# Reading an antibody interface with a barstar-domain protein

Our starting design is an antibody Fv set against a barstar (barnase inhibitor) domain-containing protein from Flavobacteriales.

Target: MYKTQIDCSEINSKLDFMRAMDKAFVFPPYFGENWGALSECMRDMYWINDSEIVLEIKESNLLIGKLKFEIIAFFEDLRSYLNRSDNQSETSKHFDFVLID

Starting design: VH: EVQLVESGGGLVQPGRSLRLSCAASGFTFRGHIMHWVRQAPGKGLEWVSGIFKRGSYTGYADSVKGRFTISRDNAKNSLYLQMNSLRAEDTALYYCAKITQIPGSKIPALDVWGQGTMVTVSS VL: DIQMTQSPSSVSASVGDRVTITCRATQGIKNYLAWYQQKPGKAPKLLIYAASTLQSGVPSRFSGSGSGTDFTLTISSLQPEDFATYYCQQLYSLPFTFGGGTKVEIK

Backbone model:
Amino acid sequence: MYKTQIDCSEINSKLDFMRAMDKAFVFPPYFGENWGALSECMRDMYWINDSEIVLEIKESNLLIGKLKFEIIAFFEDLRSYLNRSDNQSETSKHFDFVLID
Amino acid sequence: EVQLVESGGGLVQPGRSLRLSCAASGFTFRGHIMHWVRQAPGKGLEWVSGIFKRGSYTGYADSVKGRFTISRDNAKNSLYLQMNSLRAEDTALYYCAKITQIPGSKIPALDVWGQGTMVTVSS
Amino acid sequence: DIQMTQSPSSVSASVGDRVTITCRATQGIKNYLAWYQQKPGKAPKLLIYAASTLQSGVPSRFSGSGSGTDFTLTISSLQPEDFATYYCQQLYSLPFTFGGGTKVEIK
Repeated sequence: MYKTQIDCSEINSKLDFMRAMDKAFVFPPYFGENWGALSECMRDMYWINDSEIVLEIKESNLLIGKLKFEIIAFFEDLRSYLNRSDNQSETSKHFDFVLID
Repeated sequence: EVQLVESGGGLVQPGRSLRLSCAASGFTFRGHIMHWVRQAPGKGLEWVSGIFKRGSYTGYADSVKGRFTISRDNAKNSLYLQMNSLRAEDTALYYCAKITQIPGSKIPALDVWGQGTMVTVSS
Repeated sequence: DIQMTQSPSSVSASVGDRVTITCRATQGIKNYLAWYQQKPGKAPKLLIYAASTLQSGVPSRFSGSGSGTDFTLTISSLQPEDFATYYCQQLYSLPFTFGGGTKVEIK
């Protein structure tokens, strides 16, 4: 199981979030710090050997406004995509995220 | 058999547009990052553009940024390059190429190349 | 952008010779480097990825070494079919730039 975390006390902007995610998942160095690049990396995570992925989101109540909506929506869409019933191969990823406040 | 077949090249005047296609077969197209690479006559290889699996993330060389648009249709196993405002320096053989992704590794390479389609931009 | 400089630009060698081609990056790229062979009138062919890993089906006379900024492709005993142009490419950051190429001519 790959278990990692991000700390929302360090996230004040979209760029801060992208950098926190890069640190948490150790993306390929060609990762662009934008939503499209994040979506592409997170939807396959091919460089991670583990099939079970858990992200802990610390201090999530410190996220406010549009940024909070975008981040939560992103993780909800990602979980739905990865955990869909037709995604059950040996190389498939299972993803969850947990708010820890 | 993994194959990439480019098409859509030809002779065009400067300022005009052209759309290149690349038909893929023999592998799961939607699971691969795809690139366009060009080679001017008698010159070296130049990376032009890349597109990730779902089309959500793209990259371009500075020489084509704002004029060229890469796209893909995963239902048709096809890669495209829309080339607008063509210039004489865009004259080249255009290759499509597939990037390898080794599970558990971040390190890519262009492991399969098409034969190329020739674009000539001349008055 | 990361620039890739290859040397030499060309070399003439005899069958059986050891040929060494170098590639230098303007900044560190770890081992995110590939080597390609291109014969006249043909598409490039992947030889080596991850700086030193041979692609399946590539003869063992080809080898790659280096990390960071300095990389080397070696052909231990040149064969007639190795007449080609060789390119390096960094795949560390976009744009994924190529070196200028090295033409290997067999006498």

Nobody has measured binding here; every structure and outcome is a model's prediction. Numbering is sequential along each chain. Antibody residues carry VH or VL, and unprefixed residues are the target's.

CDR-H2 lies against the helix bearing E40, R43 and D44: the backbone of VH 53–56 hydrogen-bonds to E40, and VH K53 forms a salt bridge with D44. CDR-H3 reaches the loops around V26 and Y46, while both chains gather around P29 and Y30. Each variant is compared with the baseline, our best design so far.

## 1. VH R54F and I99E

Q: Do VH R54F and I99E leave binding intact?

A: Yes, and they are predicted to improve it. In CDR-H2, VH R54 holds a positive charge close to R43. Phenylalanine keeps the packing on E40 and R43 and the backbone bond to E40, presumably without the repulsion. VH E99 in CDR-H3 only grazes Y30, though its contribution cannot be separated. Both mutations enter the baseline.

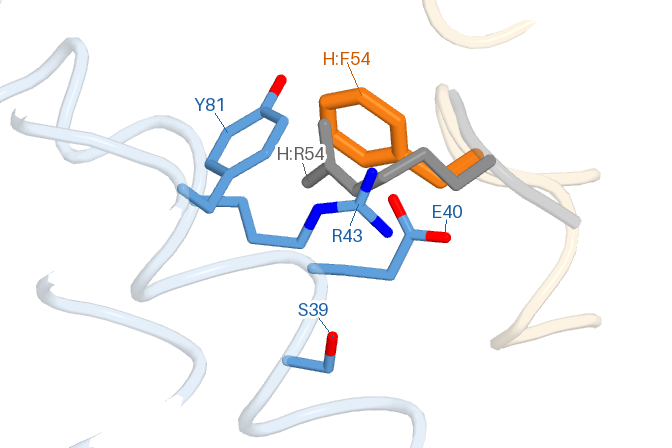
VH R54F beside S39, E40, R43 and Y81, with the old side chain gray, the new one orange and target residues blue. Only one of the repeated predictions is pictured each time, with dashes for its possible hydrogen bonds; some don't hold up in repeat predictions, and the text doesn't count them.

## 2. VH S56M and Q101K, VL K30R

Q: True or false: the variant with VH S56M, VH Q101K and VL K30R would outperform the baseline.

A: True, according to the model. VH M56 retains serine's contacts with G36 and E40. VH 101 gives up packing on Y46, and its lysine skims the acidic D44 and E90, a plausible charge match. VL R30 in CDR-L1 brushes P29, and VH T28 now meets E90. All three carry forward, sharing the credit.

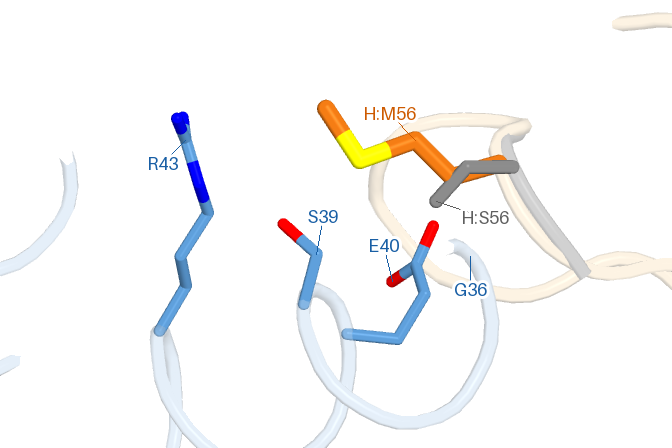
VH S56M with G36, S39, E40 and R43.

## 3. VH F52Y and S105T, VL Y32Q

Q: Suppose VH F52Y, VH S105T and VL Y32Q were present. Would the Fv become a poorer binder?

A: Yes, a far poorer one in prediction. In the baseline, VH F52 rests on Y30 and E40, VL Y32 on P29, and VH S105 lightly on Y46 and W47. Altering the two rings may undermine that fit, but the variant cannot be placed reliably, so we have no new contacts to read. The baseline stands.

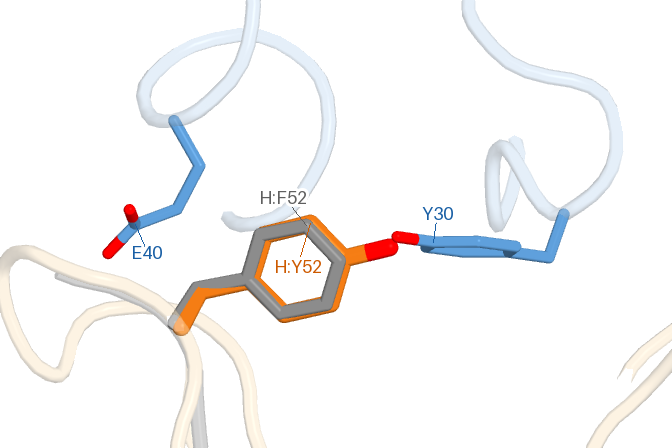
VH F52Y with Y30 and E40.

## 4. VH F52D, G104W and S105V

Q: Do VH F52D, G104W and S105V favour binding or disfavour it?

A: They strongly disfavour predicted binding, and again no dependable pose emerges. Aspartate replaces a ring with a negative charge near E40, while tryptophan adds bulk where VH G104 makes a backbone hydrogen bond with Y46. Either could be costly, and the valine is not cleared. We keep none.

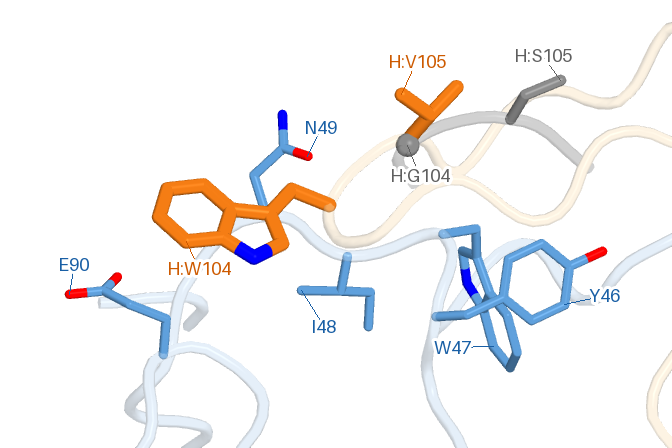
VH G104W and S105V with Y46, W47, I48, N49 and E90.

## 5. VH G31A

Q: What is the net effect of VH G31A on binding?

A: Essentially none is predicted. Glycine and alanine alike only brush E90 from CDR-H1, so the extra methyl group seems to have little to do. The baseline keeps glycine.

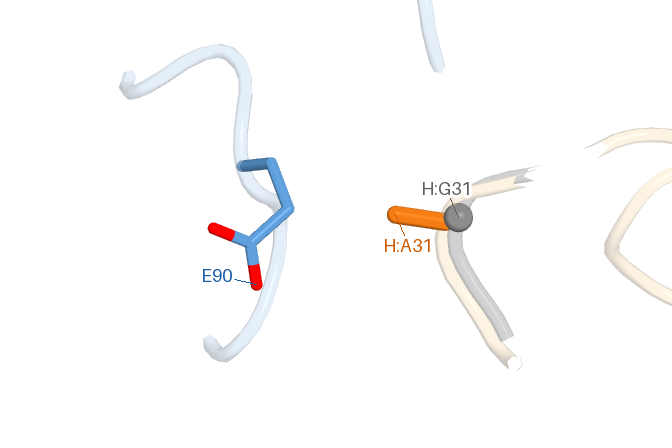
VH G31A near E90.

## 6. VH G104L, VL R30H

Q: Does binding survive VH G104L and VL R30H intact?

A: No, the model shows it badly impaired. VH L104 packs on N49 but lacks glycine's backbone bond with Y46, and VL H30 loses arginine's light touch on P29. VH P108 also leaves Y30, and VH T28 leaves E90. The disturbance spreads beyond either mutation, and both are dropped.

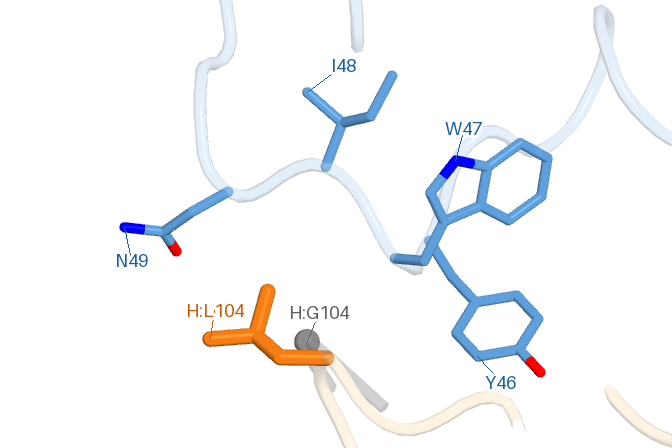
VH G104L with Y46, W47, I48 and N49.

## 7. VH P108L

Q: True or false: the VH P108L variant would bind better than the baseline.

A: True, and by a wide computed margin. Both residues pack on Y30, but with leucine, VH K106 gains a backbone hydrogen bond to Y30, VL Y32 packs on it too, and VH Y57 reaches E40. VH T28 loses E90. Replacing the rigid proline may let CDR-H3 settle more closely around Y30. This single mutation joins the baseline.

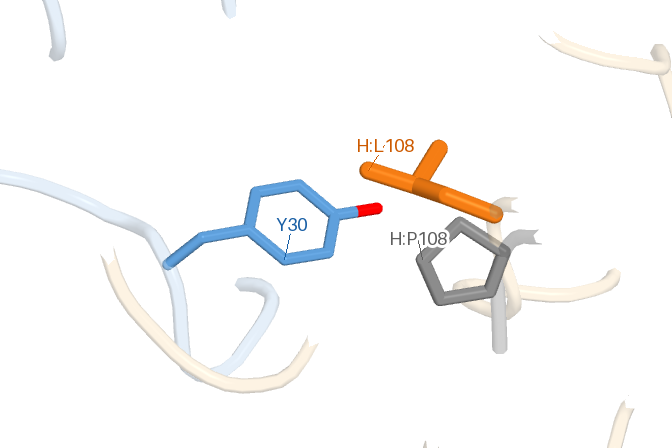
VH P108L beside Y30.

## 8. VH F54R and M56S

Q: Suppose VH F54R and M56S restored the original residues. Would binding suffer?

A: Yes, it is expected to weaken. VH R54 makes a salt bridge with E40 and hydrogen bonds to Y81 and the R43 backbone, while VH S56 hydrogen-bonds to G36 and E40. However, packing is lost between VH 54 and both E40 and Y81, VH 56 and both E40 and R43, and VH Y57 and E40. The polar bonds apparently fail to compensate, and the baseline holds.

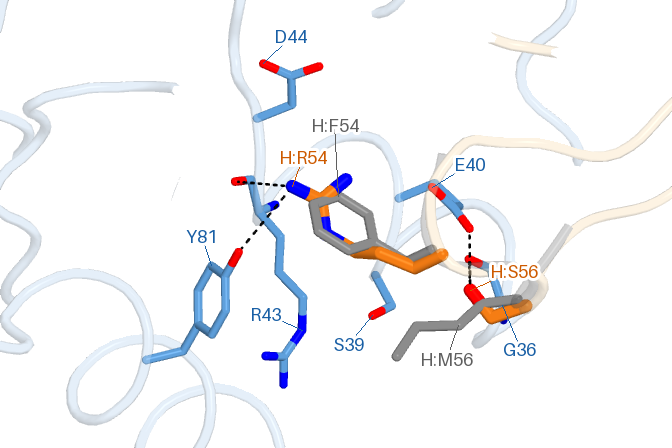
VH M56S and F54R with G36, S39, E40, R43, D44 and Y81.

## 9. VH S105E, VL R30K and Y32G

Q: Do VH S105E, VL R30K and VL Y32G help binding or hinder it?

A: They greatly hinder it in the model. Glycine removes the VL ring that covers P29 and Y30, VL K30 lets go of P29, and VH K106 loses its backbone bond to Y30. VH 105 skims Y46 either way, so the exposed loop seems the likelier cause. Nothing is retained.

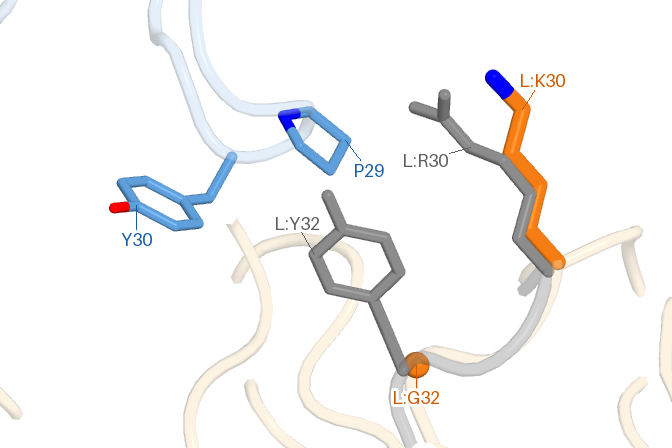
VL Y32G and R30K with P29 and Y30.

## 10. VH F52Y and L108W, VL Y32F

Q: What is the net effect of VH F52Y, VH L108W and VL Y32F?

A: A large predicted loss of binding. Both new VH rings still touch Y30, but VL F32 holds only P29. VH Y57 and VH K106 lose their hydrogen bonds to Y30, and VH Y57 comes off E40. Larger residues may crowd this site, or the missing VL hydroxyl may matter. We stay with the baseline.

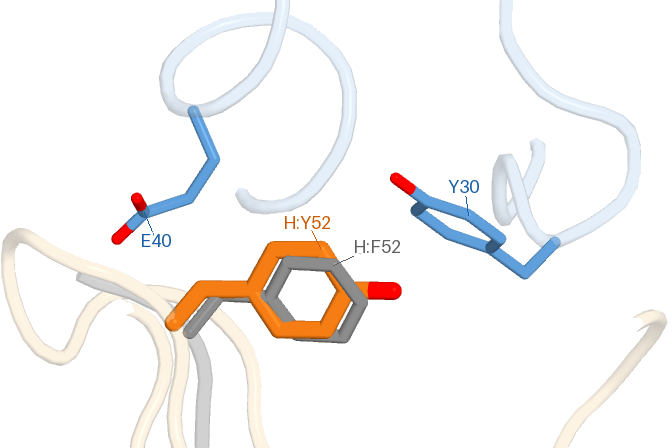
VH F52Y alongside Y30 and E40.

## 11. VH F54W, T100I and G104L

Q: Do VH F54W, T100I and G104L preserve binding?

A: Yes, and the prediction improves. VH W54 keeps phenylalanine's contacts, extends to D44 and hydrogen-bonds to Y81, as its ring NH allows. VH 100 has no stable contact before or after. VH L104 packs on N49, and unlike in variant 6, the glycine it replaces no longer bonds to Y46, so there may be less to lose. All three enter the baseline.

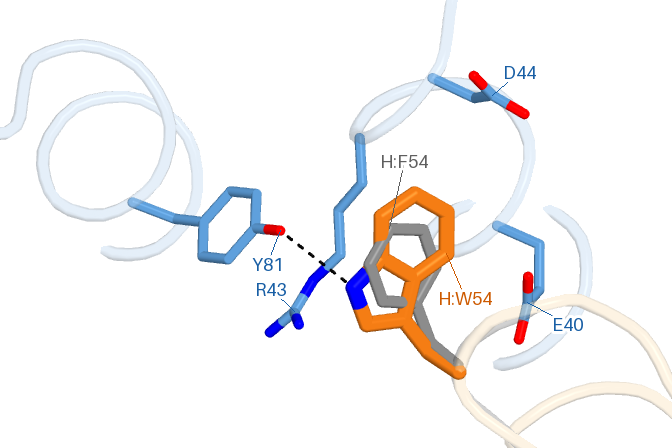
VH F54W with E40, R43, D44 and Y81.

## 12. VH L104M, VL Y32F and F96G

Q: True or false: a variant with VH L104M, VL Y32F and VL F96G would beat the baseline.

A: False, it is predicted to fall far short. VH M104 keeps N49 and restores the backbone bond with Y46. But Y30 loses its packing against VL 32 and VL 96 and its bond with VH K106. New contacts to Y30 from VH E99 and VL L94 seem poor substitutes for two rings. The baseline is unchanged.

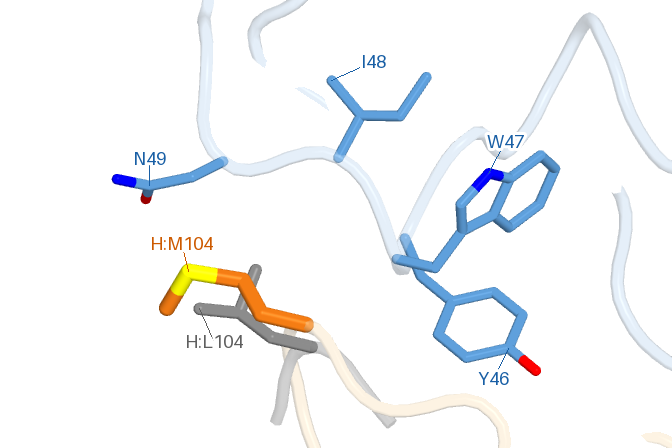
VH L104M with Y46, W47, I48 and N49.

## 13. VH W54F and M56S

Q: Suppose we introduce VH W54F and M56S. Would this be a poorer binder?

A: No, it is modelled as about equally good. VH F54 gives up D44 and Y81, while VH S56 trades packing on E40 and R43 for hydrogen bonds to G36 and E40. The effects may cancel or both be small. Since serine is tolerated here, arginine becomes the likelier culprit in variant 8, though the baselines differ. We keep VH W54 and M56.

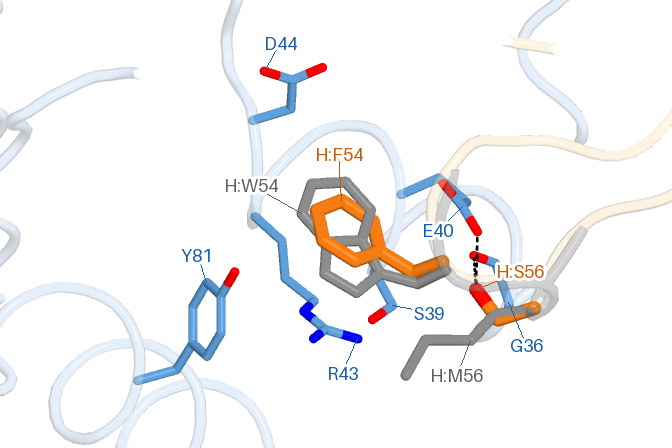
VH W54F and M56S with G36, S39, E40, R43, D44 and Y81.

## 14. VH F52L and Y57H, VL Y32W

Q: Is binding favoured or disfavoured by VH F52L, VH Y57H and VL Y32W?

A: Heavily disfavoured, the model says. VH L52 retains Y30 and E40, but the shorter VH H57 loses tyrosine's hydrogen bonds to the Y30 and G32 backbone, and VL W32 holds only P29. VH K106 and VL Y92 also lose their bonds to Y30, and VH W54 its packing on Y81. Although VH I33 now meets Y30, the loop appears poorly anchored. The variant is set aside.

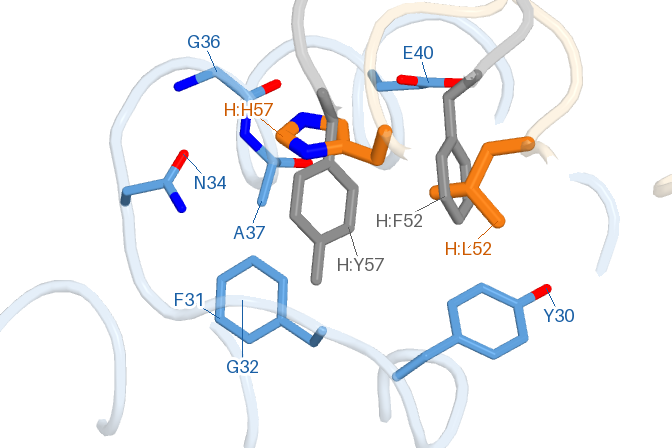
VH Y57H and F52L with Y30, F31, G32, N34, G36, A37 and E40.

## 15. VH G55A, M56Y and Y57L

Q: On balance, what do VH G55A, M56Y and Y57L do to binding?

A: They bring a predicted net loss. VH A55 keeps the backbone bond to E40, and VH Y56 adds packing on S39. But VH L57, lacking a hydroxyl, cannot bond to Y30 or G32 and touches only A37, while VL Y32 slips off Y30. Those losses probably outweigh the gain, and the baseline remains.

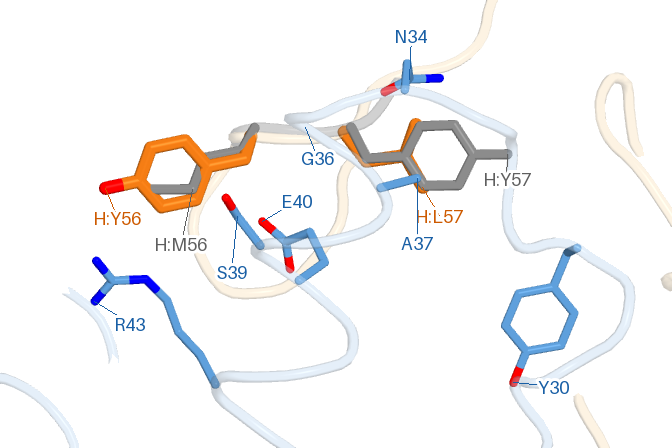
VH M56Y and Y57L with Y30, N34, G36, A37, S39, E40 and R43.

## 16. VH G55P

Q: Does VH G55P leave binding intact?

A: No, it severely impairs predicted binding. Proline has no backbone NH to donate, and this position's bond to E40 disappears. VH K53 and W54 also lose their packing on D44, and VH W54 its hydrogen bond to Y81, suggesting a distorted turn. Glycine stays.

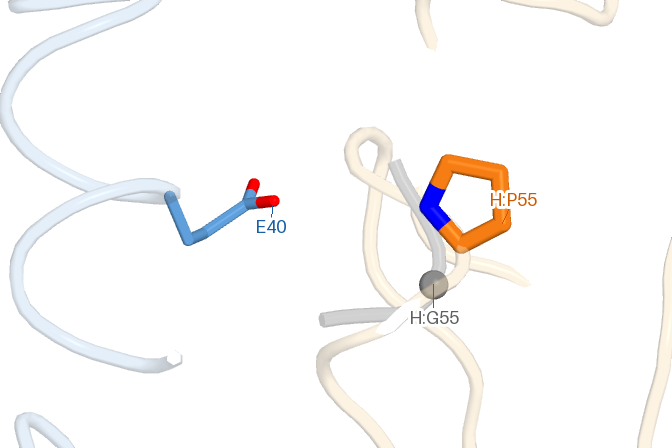
VH G55P beside E40.

## What this target wants

The best design is variant 11, predicted to bind far better than the start, with a confidently modelled interface. It carries VH R54W, S56M, I99E, T100I, Q101K, G104L and P108L, plus VL K30R.

Final design: VH: EVQLVESGGGLVQPGRSLRLSCAASGFTFRGHIMHWVRQAPGKGLEWVSGIFKWGMYTGYADSVKGRFTISRDNAKNSLYLQMNSLRAEDTALYYCAKEIKIPLSKILALDVWGQGTMVTVSS VL: DIQMTQSPSSVSASVGDRVTITCRATQGIRNYLAWYQQKPGKAPKLLIYAASTLQSGVPSRFSGSGSGTDFTLTISSLQPEDFATYYCQQLYSLPFTFGGGTKVEIK

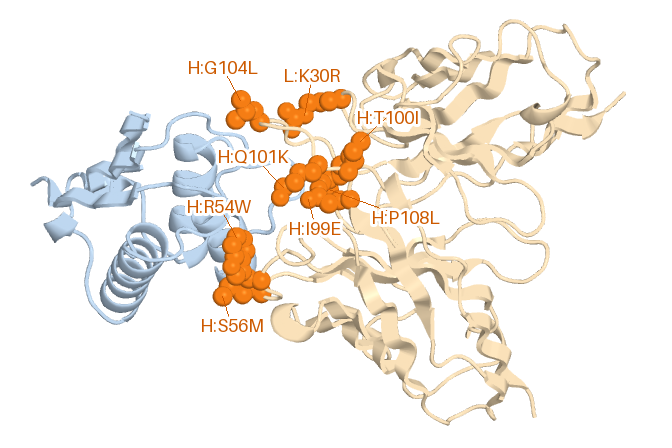
The final complex, with the target pale blue, the binder pale orange and side chains that differ from the start as orange spheres.

The predictions favour a snug enclosure for P29 and Y30. Leucine at VH 108 is the clearest single gain, supported by the rings of VH F52, VL Y32, VL Y92 and VL F96, and by hydrogen bonds from VH Y57 and K106. Every variant replacing VH F52, VH Y57 or VL Y32 fares worse, though always alongside other mutations.

At the helix, they favour a CDR-H2 backbone free to bond with E40, glycine at VH 55, an aromatic residue at VH 54, and either methionine or serine at VH 56. Lysines at VH 53 and 101 pair with D44 and E90 in the final model, while leucine at VH 104 suits only some backgrounds. They argue against proline at VH 55, a positive charge beside R43, and stripping or enlarging the side chains around Y30.